# Interface mutations in a minibinder against a DUF4915 protein

The starting design was a helical, 63-residue minibinder set against a DUF4915 domain-containing protein from Gammaproteobacteria. Nothing described here was made or assayed; structures and binding effects alike were computed.

Target: MKLLIPISSFFGAPKSELWQLDTETKEQRLLTRLPCSGQEVAGKGFTSLAWINKGQLVGCDYNRVFILDRTQCDLVKIRQDNQYNDLHHISVEGRKIYLANTGRDCIDILDHQLRPVERLDFLPDAEVSARVKGQYDTEGGYYDNESSTIKFNLRKVPDKWHLNHVIKVGEQLGNRIIATSFKQQYLLDAVSRKSISNDLPYQPHDGFVYGKFIWITTVSGQIYRAALSIPLHFELFFDLFLFSEFKGWCRGLLVTEDALYVGITVIHKESSRTLWLNGPIEDTRTGIYRIDLRSLSIDSFYDFSHQCGNRIFSIIGDH

Starting binder: SLKETEGMTEEEYFDYMLEELKKEVKEKYGDKINRISEKDMRKLTMQHIEGDYIEELIIKLIS

The predicted pose of the binder on its target:
Amino acid sequence: MKLLIPISSFFGAPKSELWQLDTETKEQRLLTRLPCSGQEVAGKGFTSLAWINKGQLVGCDYNRVFILDRTQCDLVKIRQDNQYNDLHHISVEGRKIYLANTGRDCIDILDHQLRPVERLDFLPDAEVSARVKGQYDTEGGYYDNESSTIKFNLRKVPDKWHLNHVIKVGEQLGNRIIATSFKQQYLLDAVSRKSISNDLPYQPHDGFVYGKFIWITTVSGQIYRAALSIPLHFELFFDLFLFSEFKGWCRGLLVTEDALYVGITVIHKESSRTLWLNGPIEDTRTGIYRIDLRSLSIDSFYDFSHQCGNRIFSIIGDH
Amino acid sequence: SLKETEGMTEEEYFDYMLEELKKEVKEKYGDKINRISEKDMRKLTMQHIEGDYIEELIIKLIS
């Protein structure tokens, strides 16, 4: 099958690239480089992409949401907003787009024209929420990509929840908006802000509803799944780093009938992420593992370490 | 600007970002930057490159 792989680099330019992977031939093809996002030379680039129709995808980077034409591989619409900060994940259900605004500790809901519909704010009350909004509006989430190299990292941001993945689920899970919380180590209902799962011994990053299960990955390489019933009871399904040749910061999950596709990202020796690593730093890589669901074994690794500092946040089917 | 970093190696990019962070911290906090060790400045630089929120940590180090 063919996959779309958003790549974000530690290096300045090109910050954000879109790659296609053919999982059968192992061919990797650069499709496009995204224009500069207005981020300074530091921070994250391209994090997430989701189909909105047969010809278009919605995506995000650190501070913007955009529509990508799949055929031309061009951005055809861009929304920047002072309230967008450290955007980790974007998903689509029906006529709505769900955005993990991780740096703002909220979920933003947009229509297919990228117009704001609703914000699910995780701040404790309306007065605090209004104050934080005022700070972003006056102090700027705005970035001048032509004149400054390092402004945004000196801003205070909320980070109590660190909501890094969001999905709208169907009737089996009560039509909830479900999010992962890196800081709280569980899945939650984004409307009530309450846990709907058991506590996890590791930090969750990505989720995927497929078949009779909801699947999650943790940054330390564990894959959990739960039956589609509230409360979600996650059980360990596969511990990737017990069997893999390479390790890394585990992000990106795609589940198919036959396989799991799981992303890992290289860990730099100066990174705080070394605290999550059990093993030598020199064995970390950026790439995608394929786990065969019939044999329950790793059968492929697709190496994306061809540029030092490449990061993987998400994995999407290409159609 | 991102264009200035084009073609840099990882080590060149890190060193560029380290100097840019020192400039920004010096501009905002003046000589209090001298309370931050080179080791801590390097760790802050990597956290910044990773997009992590570093200002509260800087404030603790200069207090």

Binder helix 1 lay across target Phe11, Gly12, Ile150 and Leu154. Helix 3 met target Phe10, His268, Glu270, Ser271 and Arg273, while the following loop and helix 4 reached the stretch from Leu154 to Asp159. Each variant was built on, and compared with, the best design so far, called the working design. All mutations were in the binder.

## p.Lys28Arg + p.Met46Arg

This pair improved predicted binding and was carried forward. In helix 1, Lys28 had only grazed target Leu154, whereas arginine packed against it. In helix 3, Arg46 kept methionine's contacts with target His268, Glu270 and Ser271. The gain came despite binder Glu50 losing its salt bridge to target Arg273.

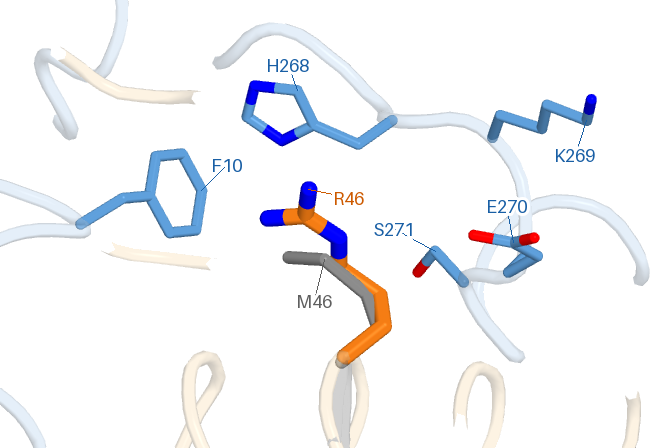
Binder p.Met46Arg beside target His268, Glu270 and Ser271, with the old side chain gray, the new one orange and target residues blue. Dashes in these pictures mark polar contacts in a single prediction; only those that persist from model to model count as bonds in the text.

## p.Tyr16Thr + p.Ile49Tyr

The modelled interaction became far weaker, and the variant was discarded. The binder could no longer be placed reliably. Tyr16 in helix 1 had lacked a steady target contact, while Ile49 in helix 3 had rested on target Phe10. Tyrosine may have been too bulky there, although either mutation could have been responsible.

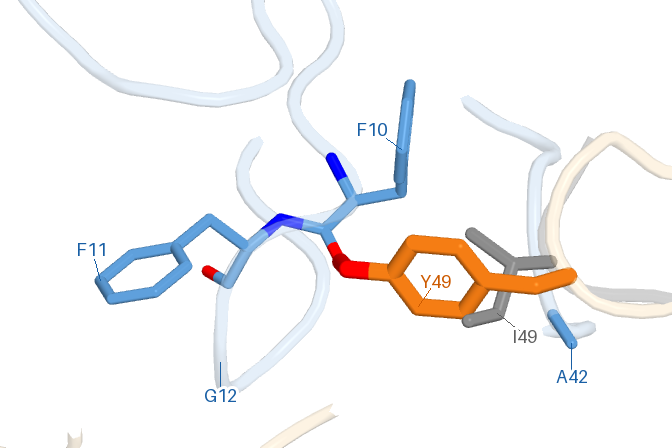
Binder p.Ile49Tyr near target Phe10, Phe11, Gly12 and Ala42.

## p.Leu21Pro + p.Glu24Asn

These mutations were predicted to be very harmful and were dropped. Both original residues had packed against target Leu154, and the variant's position on the target was uncertain. Proline, which lacks a backbone hydrogen-bond donor, may have disrupted helix 1, but its effect was not isolated.

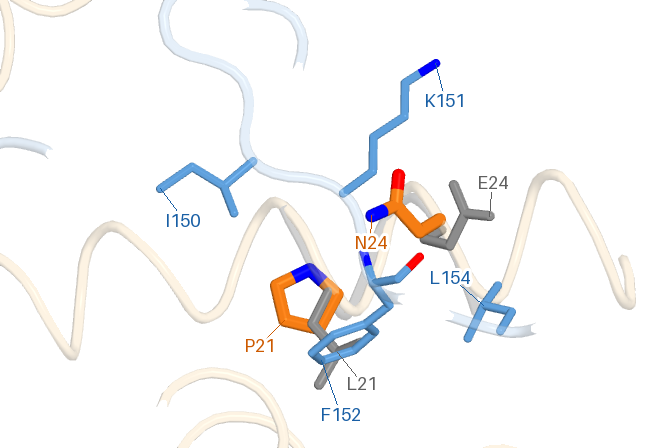
Binder p.Leu21Pro + p.Glu24Asn near target Ile150 and Leu154.

## p.Thr5Val + p.Glu55Leu

Expected to be a stronger binder, this variant became the working design. In helix 4, Leu55 gave up glutamate's hydrogen bonds to the backbone of target Arg155 and Lys156 but packed against both residues and Leu154. Leucine plausibly suited their nonpolar carbons. Val5, in the opening loop, touched target Gly12 more lightly than threonine had. Neither mutation was tested alone.

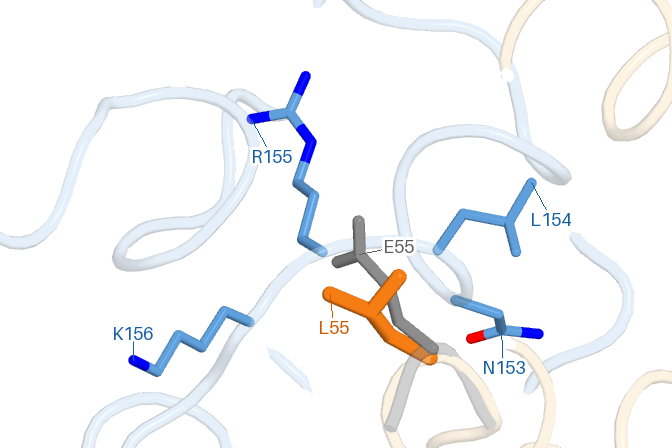
Binder p.Glu55Leu beside target Leu154, Arg155 and Lys156.

## p.Arg46Met

Restoring methionine was expected to enhance affinity, and the mutation was kept. Met46 retained arginine's three partners and added target Phe10 and Phe11, whose rings probably favored a flexible, nonpolar neighbor. Binder Phe14 also gained packing against target His268 and Glu270. In hindsight, Arg28 was the likelier source of the first variant's gain.

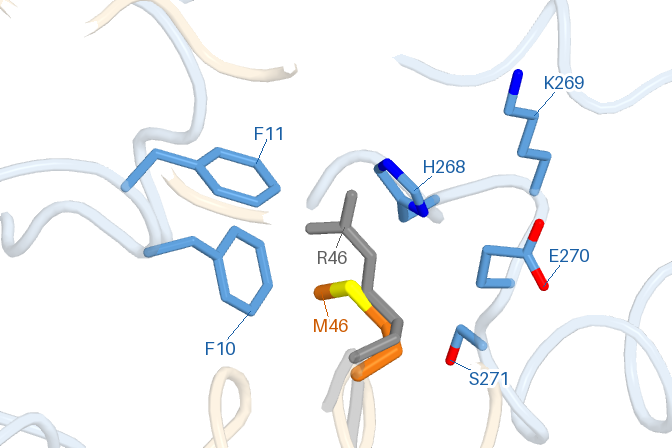
Binder p.Arg46Met among target Phe10, Phe11, His268, Glu270 and Ser271.

## p.Leu2Met + p.Phe14His

Predicted binding was reduced, so the working design stood. Leu2 in the opening loop had packed against target Ala13, Pro14 and Cys36, but methionine found no stable partner. In helix 1, the more polar His14 lost phenylalanine's contact with target His268 and only brushed Glu270. Either loss could have mattered.

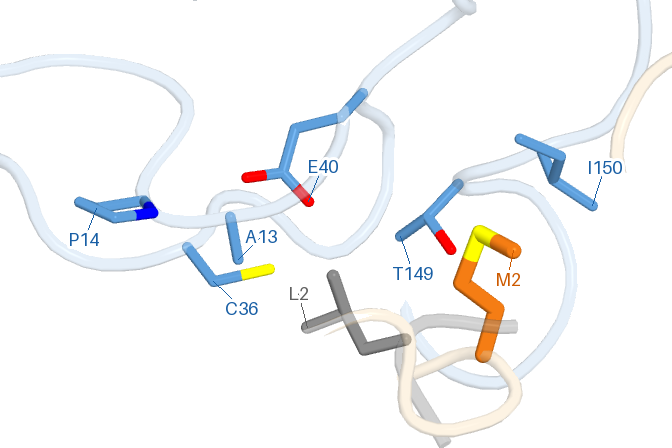
Binder p.Leu2Met near target Ala13, Pro14 and Cys36.

## p.Glu50His

This mutation weakened the modelled interaction and was rejected. In the working design, Glu50 of helix 3 had regained its salt bridge to target Arg273 and hydrogen-bonded to Ser271. Histidine still packed against target Phe10 and hydrogen-bonded to Arg273, but lost the salt bridge and the Ser271 bond, suggesting that the carboxylate mattered.

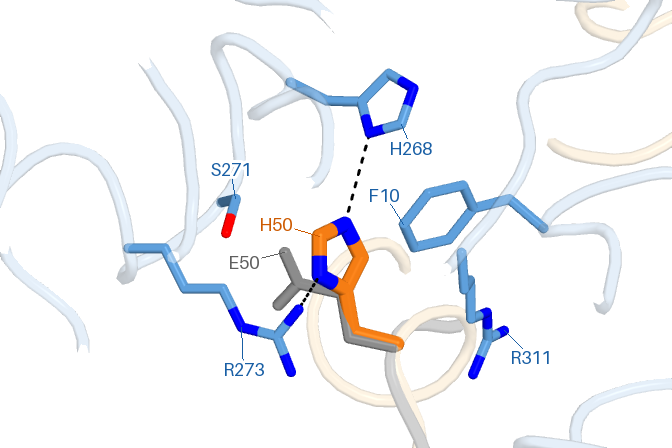
Binder p.Glu50His beside target Phe10, Ser271 and Arg273.

## p.Asp52Tyr

Tyrosine here was expected to reduce affinity greatly and was not retained. Asp52, in the loop after helix 3, had formed salt bridges with target Lys44 and Arg273. Tyrosine made only a hydrogen bond to Arg273, and neighboring Glu50 and Gly51 lost backbone hydrogen bonds to the target. A bulky, neutral ring apparently fitted poorly between two positive charges.

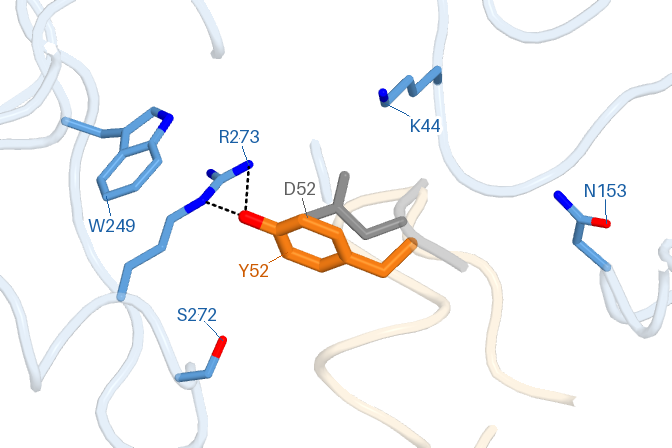
Binder p.Asp52Tyr near target Lys44 and Arg273.

## p.Val5Ala + p.Arg28Lys

This variant was expected to be a weaker binder and was set aside. Val5 had by then settled against target Gly12 and Ala13, whereas alanine scarcely reached Gly12. Lys28 again only grazed target Leu154. Both smaller side chains gave up packing, and their effects could not be separated.

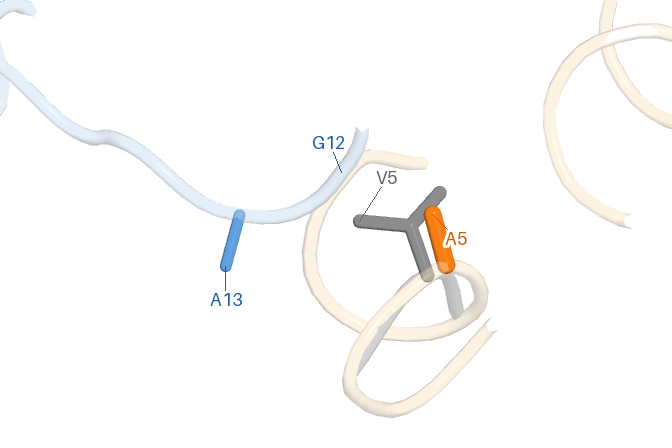
Binder p.Val5Ala near target Gly12 and Ala13.

## p.Asp52Asn + p.Tyr53Pro

Together, these loop mutations were predicted to be harmful, and neither was kept. Asn52 replaced two salt bridges with a hydrogen bond to target Lys44. Tyr53 had hydrogen-bonded to target Asp86 and packed against Asp86, Val157 and Asp159, while proline reached only Val157. Lost charge and lost reach may both have contributed.

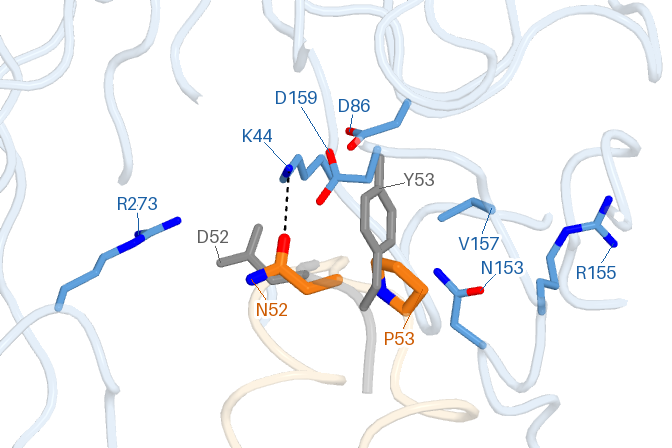
Binder p.Asp52Asn + p.Tyr53Pro near target Lys44, Asp86, Val157, Asp159 and Arg273.

## p.Gly51Ser

Serine reduced predicted binding, so glycine stayed. Gly51 had made a backbone hydrogen bond to target Lys44. Ser51 bonded to the backbone of target Ala42 and Lys44 and packed against Gly43 and Lys44, although binder Arg42 lost its packing on target Glu270. The contacts did not clearly explain the result; the loop may have needed glycine's backbone freedom.

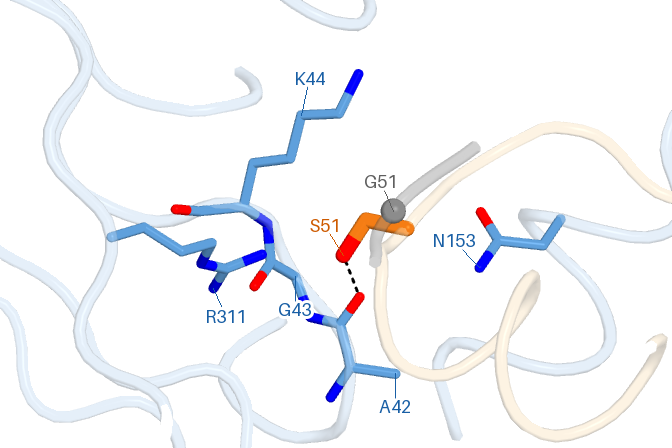
Binder p.Gly51Ser beside target Ala42, Gly43 and Lys44.

## p.Glu50Tyr

The modelled interaction got weaker, and the working design was unchanged. Tyr50 packed against target Phe10, Phe11 and His268, but the binder shifted, and both the Arg273 salt bridge and the Ser271 hydrogen bond disappeared. As with histidine, binder Glu10 and Phe14 lost their hold on target His268. A ring again seemed a poor substitute for the carboxylate.

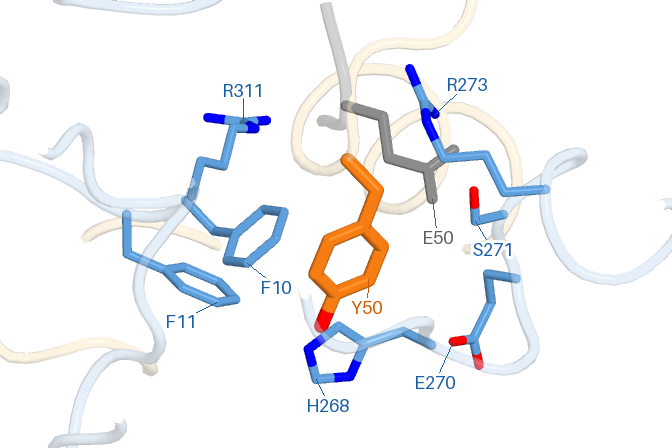
Binder p.Glu50Tyr among target Phe10, Phe11, His268, Ser271 and Arg273.

## p.Met17Trp + p.Asp52Tyr

Predicted binding was sharply reduced, and the pair was discarded. In helix 1, Trp17 exchanged methionine's contact with target Ile150 for Val41 and Phe152. Tyr52 again forfeited both salt bridges. Because that mutation alone had caused a large predicted loss, tryptophan's own effect remained unclear.

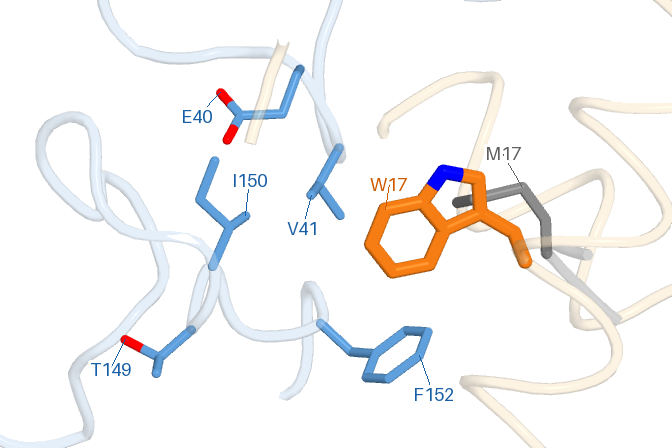
Binder p.Met17Trp near target Val41, Ile150 and Phe152.

## p.Tyr16Ile + p.Glu24Tyr

This variant was expected to be a much weaker binder and was not adopted. Ile16 gained a contact with target Ile150 that tyrosine had lacked. However, Tyr24 kept only Leu154 of glutamate's target partners Ile150, Lys151 and Leu154, and binder Arg28 lost its packing on Leu154. The ring may have crowded this patch, though removing Tyr16 could also have been costly.

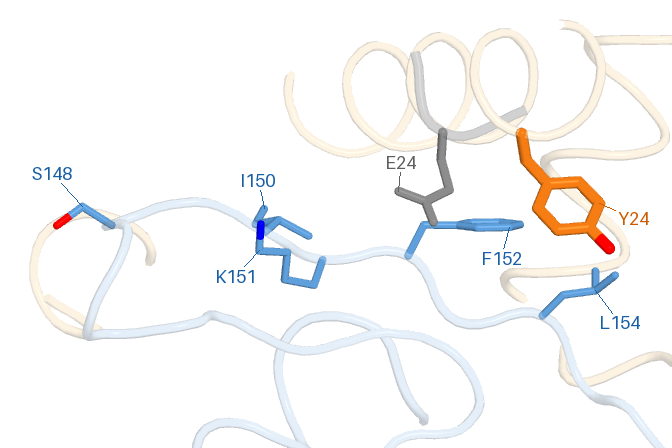
Binder p.Glu24Tyr beside target Ile150, Lys151 and Leu154.

## The final design

The best design overall carried p.Thr5Val + p.Lys28Arg + p.Glu55Leu, with Met46 restored. Its interface was modelled with confidence, and its predicted binding was greatly improved over the start.

Final binder: SLKEVEGMTEEEYFDYMLEELKKEVKERYGDKINRISEKDMRKLTMQHIEGDYILELIIKLIS

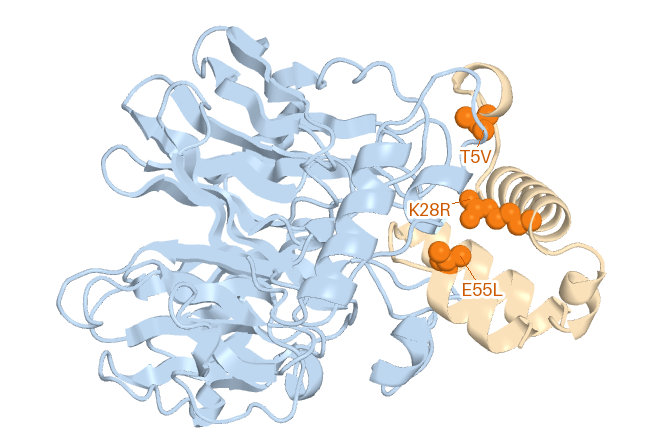
The final complex, with the target pale blue, the binder pale orange and side chains differing from the start shown as orange spheres.

## What the target favored

The clearest predictions, from single mutations, favored acidic binder residues at 50 and 52, facing target Arg273 and Lys44, with glycine between them. They also preferred methionine to arginine at 46, beside target Phe10 and Phe11.

Paired mutations gave less certain support to Glu24, Arg28 and Leu55 around target Leu154, and to hydrophobic Leu2 and Val5 against the loop containing Ala13. They likewise favored keeping Phe14 by target His268, Ile49 on Phe10 and Tyr53 reaching Asp86.

The predictions argued against rings at 50 or 52 and, more tentatively, against tyrosine at 24 or 49, proline at 21 or 53, and replacing Tyr16.